Designing an antibody against a KTSC domain protein

The target is a KTSC domain-containing protein from Flavobacteriaceae: MEKYSNKRGNSPITYFQIENNRIIVQFKEGKSYTYSHLKAGRHHVEQMKTLARTGSGLCAYITQNVRFKYD

The starting antibody Fv, numbered sequentially along each chain: VH: QVQLVESGPALVKPTQTLTLTCSFSGFSLSDSGTGLSWIRQPPGKALEWLALINFNGDKQYSSSLKTRLTISKDTSKSQVVLTMTNMDPVDTATYYCAREDPIPGEDSIYFALWGRGTLVTVSS VL: QPVLTQPPSASGTPGQRVTISCSGSSSNIGSFDVSWYQQVPGTAPKLLIYGNSNRPSGVPDRFSGSKSATSASLAISGLQSEDEADYYCAALDFSVGIEVVFGGGTKLTVL

In silico complex, binder last:
């Protein structure tokens, strides 16, 4: 897993893992959610990959757009 | 004028299905980040979140009640409907609808607007 | 049980300062902002504080909120008889599907 930069300093996201058809997002204390093209949609998953690599805005994106669309 | 009004039966028998309607006015569920939640409160007890339907039609249910709940919206009528199956006396509560709003630039939310609630009694 | 822990009751006399605690964990208050709701008996909850410390329009400035680590606090200064109500904290929690969790509520008695 790659470390989330957390550029704003207030995100509970700690790590992420990008795979071809999904992203795995890890929160504090090791809780993880998987967002797949199938469940969350390709558009959302690809945007989440961009935000994960940027290190800013990923948690807000999840809460507003895919809050319930995890595997 | 921004308003939420709950409606539905005051009395339901055990095993019956409850249908509650939240009628809203003065805003649209198409606003980015907004949603409507159902929250209940048994007499003398704490608030319990039940379900959410978001501006984009996404739905979430309380993990403990997921198999009993269905939420939907009808934007043409400005209504959100909650259905809860297999009612039991422990489900006696006041049921509220509330508008869930995001905090701008943050990953958190709050309930800015509440309906006055509707009491549902489950009794033979 | 409620995921967030509040004292079941609190009391004070008019003019006093009272505080109501809300204890959570890293997955809720430690990660997400806290909101507070006032519920006068027989009425719907009303938003009192959002974003840990922000007051919406119409809420007196004698109500204040704060957060430290995994705990939040609501303070009421200059206590008045109309403050007699139930008070609830709330936050998101990422351990339960990013759901809303409430505190068990605190009944505040003024006298």
């Amino acid at each position: 897993m790659e470390k989330y930069s957390n550029k704003r300093g207030n995100s509970p996201i700690t790590y992420f893992q990008i795979e071809n058809n999904r992203i795995i997002v890890q929160f504090k204390e090791g809780k993880s959610y998987t967002y797949s093209h199938l469940k969350a949609g390709r558009h959302h998953v690809e945007q989440m990959k961009t935000l994960a690599r940027t290190g800013s805005g990923l948690c807000a994106y999840i809460t507003q757009n895919v809050r319930f669309k995890y595997d | 004028q921004v308003q939420l009004v709950e409606s539905g039966p005051a009395l339901v028998k055990p095993t019956q299905t409850l249908t509650l309607t939240c009628s809203f006015s003065g805003f649209s569920l198409s606003d980015s980040g907004t949603g409507l939640s159902w929250i209940r409160q048994p007499p003398g007890k704490a608030l319990e979140w039940l379900a959410l339907i978001n501006f984009n039609g996404d739905k979430q249910y309380s993990s403990s009640l997921k198999t009993r709940l269905t939420i939907s919206k009808d934007t043409s009528k400005s209504q959100v409907v909650l259905t809860m199956t297999n009612m039991d006396p422990v489900d006696t509560a006041t049921y509220y609808c509330a508008r869930e709003d995001p905090i701008p630039g943050e990953d958190s939310i709050y309930f800015a607007l509440w309906g006055r609630g509707t009491l549902v009694t489950v009794s033979s | 049980q409620p995921v967030l822990t509040q004292p079941p009751s609190a009391s004070g006399t008019p003019g006093q300062r009272v505080t109501i605690s809300c204890s959570g964990s890293s997955s809720n208050i430690g990660s997400f902002d806290v909101s507070w709701y006032q519920q006068v008996p027989g009425t719907a909850p009303k938003l009192l504080i959002y974003g840990n410390s922000n007051r919406p329009s119409g809420v007196p400035d004698r109500f204040s909120g704060s957060k430290s680590a995994t705990s939040a606090s609501l303070a009421i200064s200059g206590l008045q008889s109309e403050d007699e109500a139930d008070y609830y904290c709330a936050a998101l929690d990422f351990s339960v599907g990013i759901e809303v969790v409430f505190g068990g509520g605190t009944k505040l008695t003024v006298l």

Nothing here has been tested at the bench; all structures and binding effects are computer predictions.

1. What happens with tyrosine in place of light-chain Phe94, which nestles against target Pro12, Phe27, Lys28 and Lys31 and hydrogen-bonds through its backbone to Tyr33? The substitution is predicted to be harmful. The mutant cannot be placed reliably on the target, but this largely nonpolar contact may have no room for a hydroxyl.

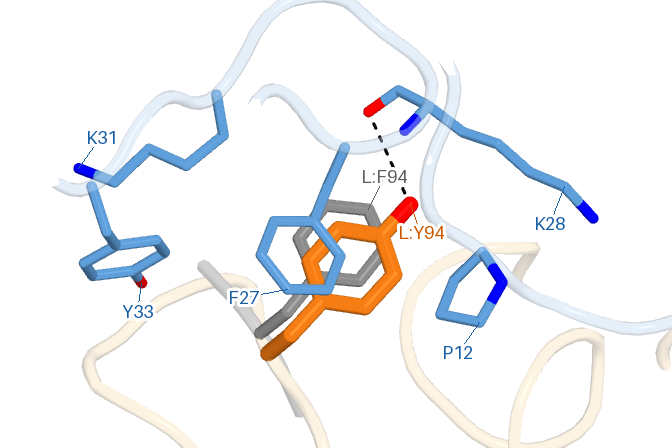
Tyrosine in place of light-chain Phe94 near target Pro12, Phe27 and Tyr33, with the old side chain gray, the new orange and the target blue. The close-ups each come from a single predicted structure, whose polar contacts are dashed; the text counts only contacts that most of the models share.

2. How does tryptophan fare in place of heavy-chain Glu100, the salt-bridge partner of target Arg67? It is predicted to be harmful. No dependable structure emerges, though losing the charge pair is a likely cause.

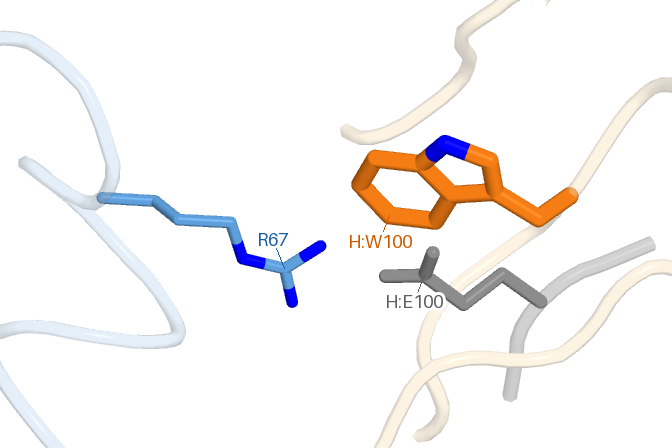
Tryptophan in place of heavy-chain Glu100, beside target Arg67.

3. What about histidine in place of heavy-chain Leu52, which touches target Phe68, plus glutamate in place of light-chain Phe94, by target Pro12 and Phe27? The prediction is that the pair is harmful. Its binding geometry is uncertain; both substitutions make hydrophobic contacts more polar, and either could be responsible.

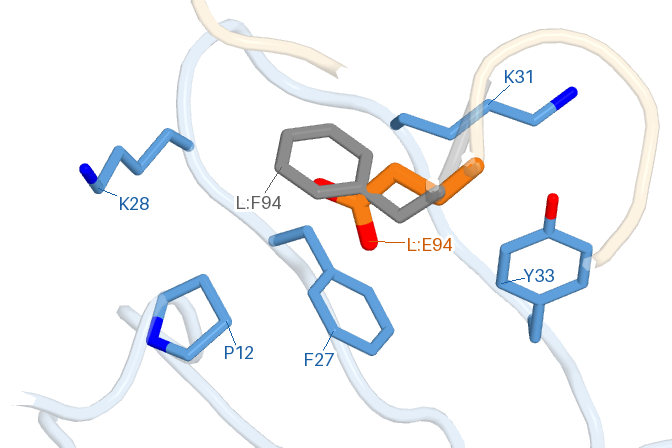
Glutamate in place of light-chain Phe94, overlaid on the earlier pose near target Pro12 and Phe27.

4. What does serine do in place of heavy-chain Glu106, which only grazes target Asn10, Ala60 and Gln64? This is predicted to be very helpful, and the mutant becomes the template for further substitutions. Serine merely brushes target Arg8 and Ala60, while heavy-chain Asn54 gains a hydrogen bond to the target's Gln64 backbone. Shedding a long, charged side chain may let the loop settle better.

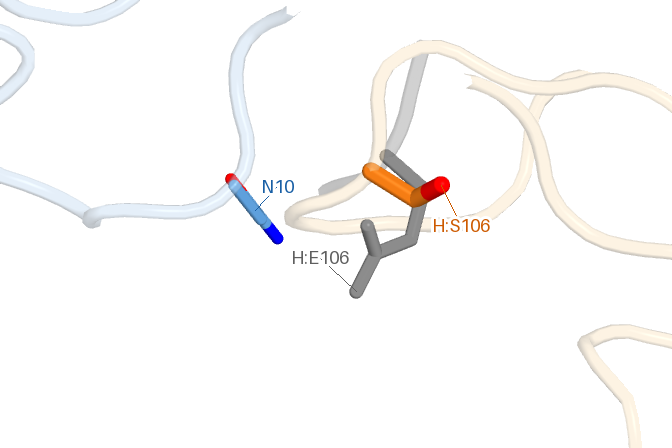
Serine in place of heavy-chain Glu106, near target Asn10.

5. And proline in place of light-chain Gly97, whose backbone hydrogen-bonds to target Tyr33? Proline is predicted to be harmful. It rests against target Tyr70, but the hydrogen bond disappears. Proline lacks a backbone NH and may also distort a loop shape that suits glycine.

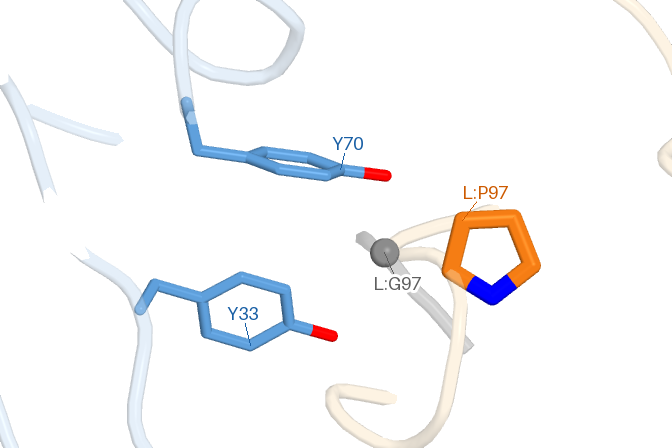
Proline in place of light-chain Gly97, with target Tyr33 and Tyr70.

6. How does proline fare in place of heavy-chain Asp107, which touches target Cys59 and hydrogen-bonds to Ala60 and Thr63? Predicted to be very helpful, it joins the template. The Cys59 contact and the backbone bond to Thr63 survive, although light-chain Ser31 loses its bond to target Lys28. Removing a charge from this uncharged stretch of helix plausibly explains the gain.

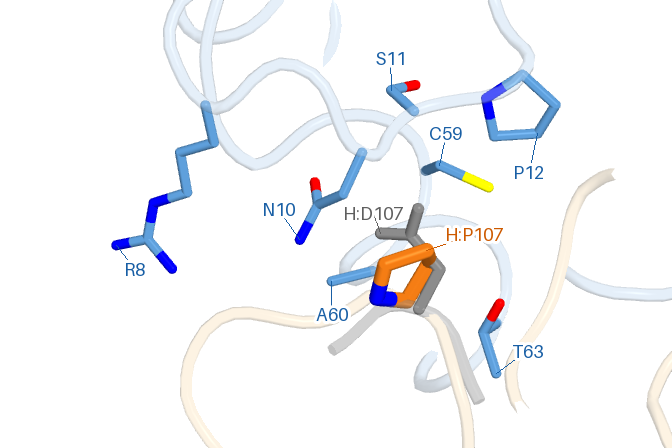
Proline in place of heavy-chain Asp107, near target Cys59, Ala60 and Thr63.

7. What comes of leucine in place of heavy-chain Asn54, now hydrogen-bonded to the target's Gln64 backbone? The change is predicted to be harmful. Leucine meets target Phe68, but that bond goes, as does one from heavy-chain Asn56 to target Asn65. The new contacts apparently fail to repay the polar ones lost.

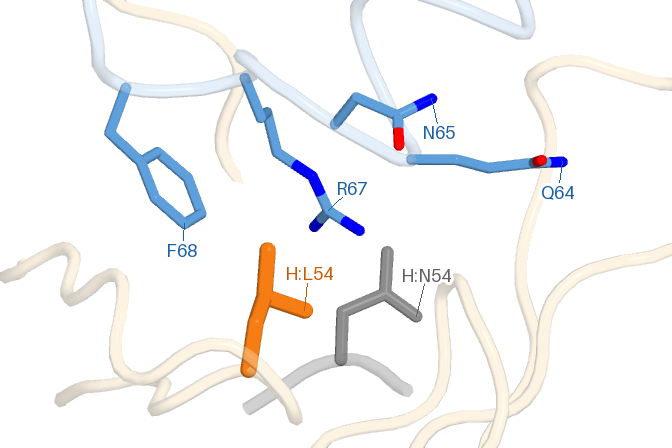
Leucine in place of heavy-chain Asn54, near target Gln64, Asn65 and Phe68.

8. What if arginine stands in place of heavy-chain Glu100, which pairs with target Arg67? This mutant is predicted to be very harmful to binding. Its placement is unresolved, but it probably turns an attraction into repulsion between positive charges.

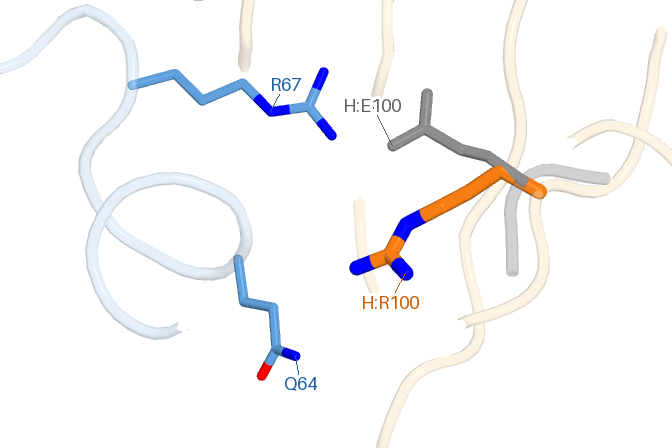
Arginine in place of heavy-chain Glu100, overlaid on the template's pose near target Gln64 and Arg67.

9. What does glutamate do alone in place of light-chain Phe94, amid target Pro12, Phe27, Lys28 and Lys31? It is predicted to be very harmful, and yields no trustworthy structure. Despite the two lysines, this site seems to prefer a nonpolar ring to a negative charge.

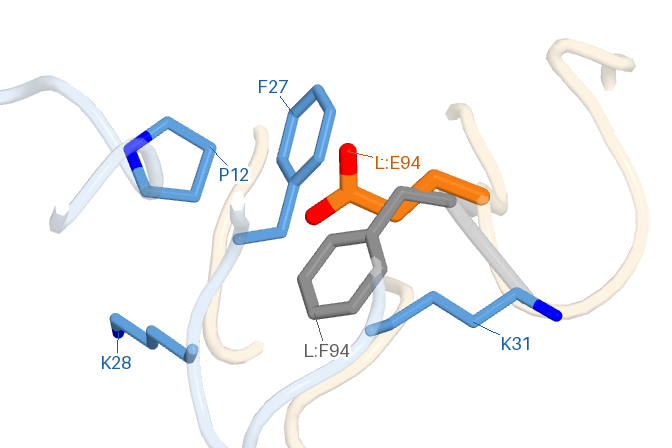
Glutamate in place of light-chain Phe94, overlaid on the template's pose among target Pro12, Phe27, Lys28 and Lys31.

10. How about glycine in place of heavy-chain Glu100, the partner of target Arg67, with asparagine in place of light-chain Ser26, which hydrogen-bonds to target Glu29? Together they are predicted to be very harmful. The new contacts cannot be read with confidence. Earlier mutants point to the missing salt bridge, though asparagine may contribute.

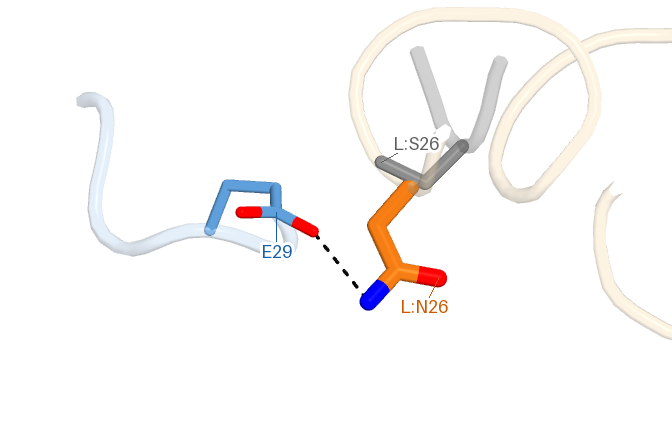
Asparagine in place of light-chain Ser26, beside target Glu29.

11. What follows from glutamine in place of heavy-chain Gly105 and isoleucine in place of light-chain Gly97, whose backbones bond to target Asn10 and Tyr33 respectively? The combination is predicted to be very harmful. Glutamine's backbone bonds to target Arg8 instead, while isoleucine loses Tyr33 and leans on target Tyr70. Heavy-chain Asn54 and Asn56 also lose hydrogen bonds, suggesting that added bulk at one or both sites shifts the interface.

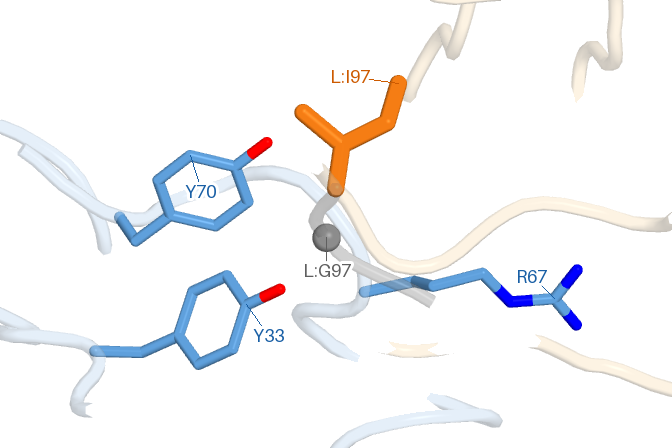
Isoleucine in place of light-chain Gly97, near target Tyr33, Arg67 and Tyr70.

12. What about tyrosine in place of heavy-chain Asp58, salt-bridged to target Lys69, plus glutamine in place of light-chain Ile98, which touches target Phe27, Ile62 and Arg67? These substitutions are predicted to be harmful together. Tyrosine makes contacts along target Asn65 to Lys69, and glutamine hydrogen-bonds to target Thr63. Losing the salt bridge, the hydrophobic contacts with Phe27 and Ile62, or both may outweigh those additions.

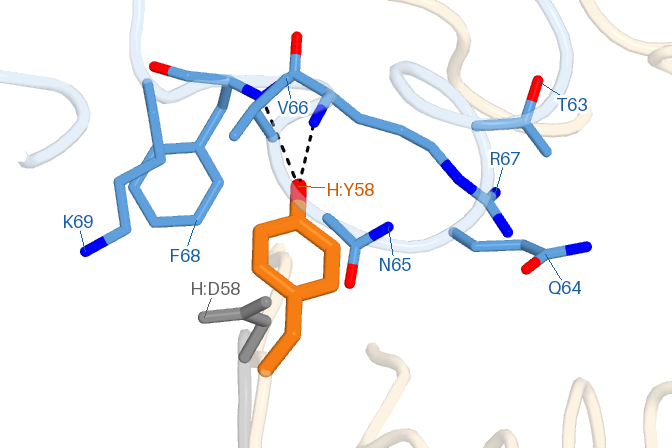
Tyrosine in place of heavy-chain Asp58, alongside target Thr63 through Lys69.

13. What happens with arginine in place of heavy-chain Gln60, which touches target Arg67, and leucine in place of light-chain Ile98, against target Phe27, Ile62 and Arg67? The pair is predicted to be helpful, and both enter the template. Arginine lies against target Phe68 and hydrogen-bonds to Tyr70, while leucine holds target Arg67 through packing and a backbone bond. Elsewhere the heavy chain trades hydrogen bonds, including Asn54's, for packing. Arginine's reach may help, but neither substitution is tested alone.

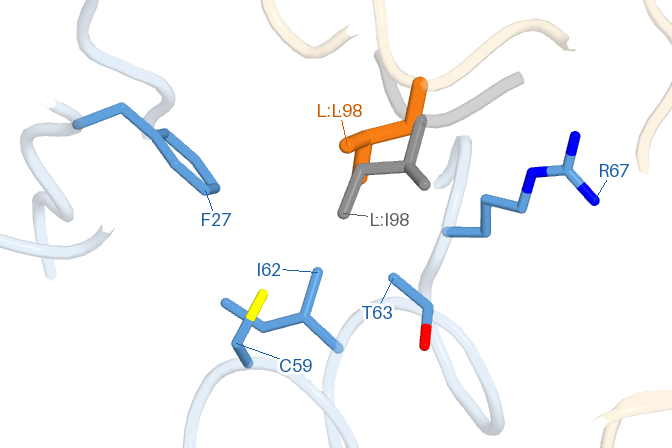
Leucine in place of light-chain Ile98, near target Phe27, Ile62 and Arg67.

14. How about glycine in place of heavy-chain Pro107, which sits on target Cys59 and Ala60, with phenylalanine in place of light-chain Leu98, beside target Arg67? This is predicted to be harmless but no advance, so the template stands. Glycine keeps the backbone bond to target Thr63 but loses the packing, while phenylalanine reaches target Phe27, Tyr33, Ile62 and Thr63. A loss and a gain may cancel, or both may matter little.

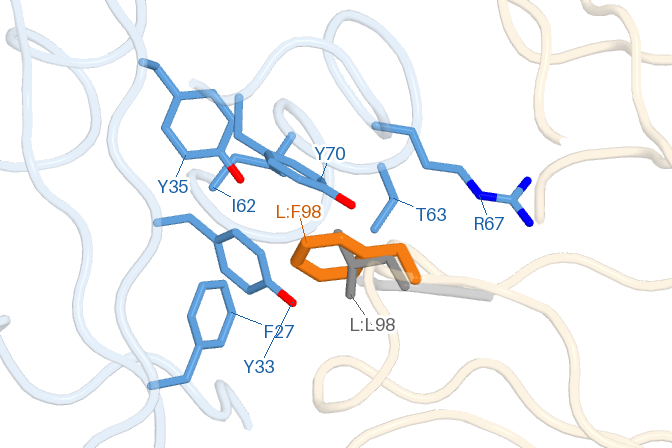
Phenylalanine in place of light-chain Leu98, among target Phe27, Tyr33, Ile62 and Arg67.

15. What does tyrosine do in place of light-chain Gly97, the backbone partner of target Tyr33? It is predicted to be very harmful. The bond persists and the ring adds contacts with target Tyr33 and Tyr70, so contacts do not explain the result. Loop strain is one possibility.

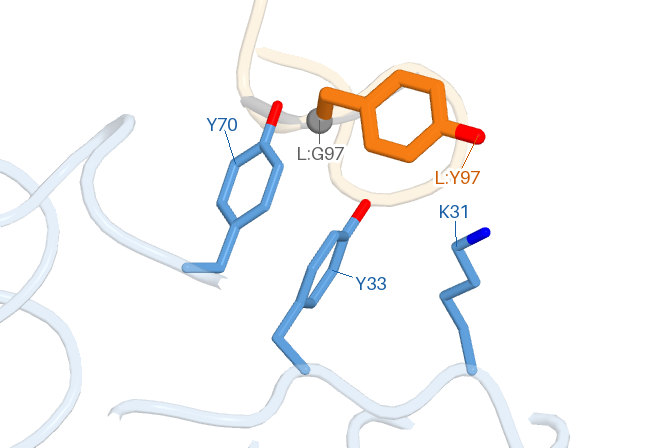
Tyrosine in place of light-chain Gly97, near target Lys31, Tyr33 and Tyr70.

16. And threonine in place of heavy-chain Ser106, whose backbone now bonds to target Gln64? The swap is predicted to be neutral, and serine stays. The bond remains, and the extra methyl group seems easily accommodated.

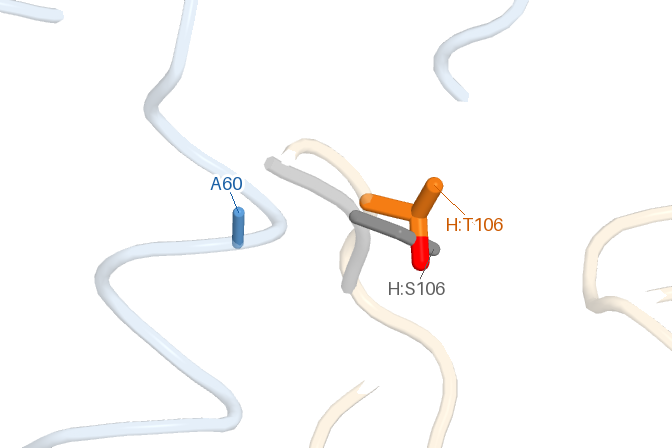
Threonine in place of heavy-chain Ser106, near target Ala60.

17. What comes of phenylalanine in place of heavy-chain Asn54, now without a stable target contact, plus aspartate in place of light-chain Ser26, hydrogen-bonded to target Glu29? Overall the pair is predicted to be harmless, with no gain, and is not kept. Phenylalanine contacts target Gln64, Arg67 and Phe68, while aspartate brings its negative charge close to Glu29. Better packing may offset that repulsion.

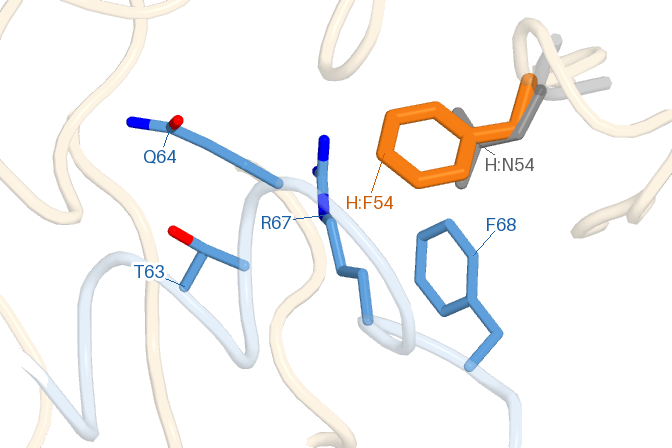
Phenylalanine in place of heavy-chain Asn54, near target Gln64, Arg67 and Phe68.

The best design is mutant 13, carrying heavy-chain Arg60, Ser106 and Pro107 and light-chain Leu98. Together these substitutions are predicted to be very helpful relative to the start, and the interface is modelled with confidence.

Its sequence: VH: QVQLVESGPALVKPTQTLTLTCSFSGFSLSDSGTGLSWIRQPPGKALEWLALINFNGDKRYSSSLKTRLTISKDTSKSQVVLTMTNMDPVDTATYYCAREDPIPGSPSIYFALWGRGTLVTVSS VL: QPVLTQPPSASGTPGQRVTISCSGSSSNIGSFDVSWYQQVPGTAPKLLIYGNSNRPSGVPDRFSGSKSATSASLAISGLQSEDEADYYCAALDFSVGLEVVFGGGTKLTVL

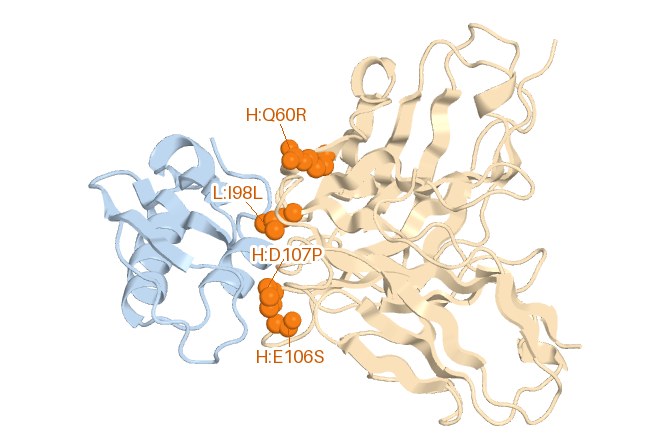
The final complex, with the target pale blue, the antibody pale orange and side chains that differ from the start as orange spheres.

The predictions favor keeping three anchors: a nonpolar ring at light-chain 94 against target Pro12, Phe27, Lys28 and Lys31; glutamate at heavy-chain 100 opposite target Arg67; and glycine at light-chain 97 beside target Tyr33. Along the target helix from Cys59 to Gln64, they favor compact, uncharged residues, namely serine or threonine at heavy-chain 106 and proline at 107.

On the weaker evidence of paired substitutions, they also favor aspartate at heavy-chain 58 for target Lys69, arginine at heavy-chain 60 for target Phe68 and Tyr70, and a hydrophobic residue at light-chain 98. They argue against acids at heavy-chain 106 and 107, losing the negative charge at heavy-chain 100, polar groups at light-chain 94, and bulk at light-chain 97, even when it adds contacts.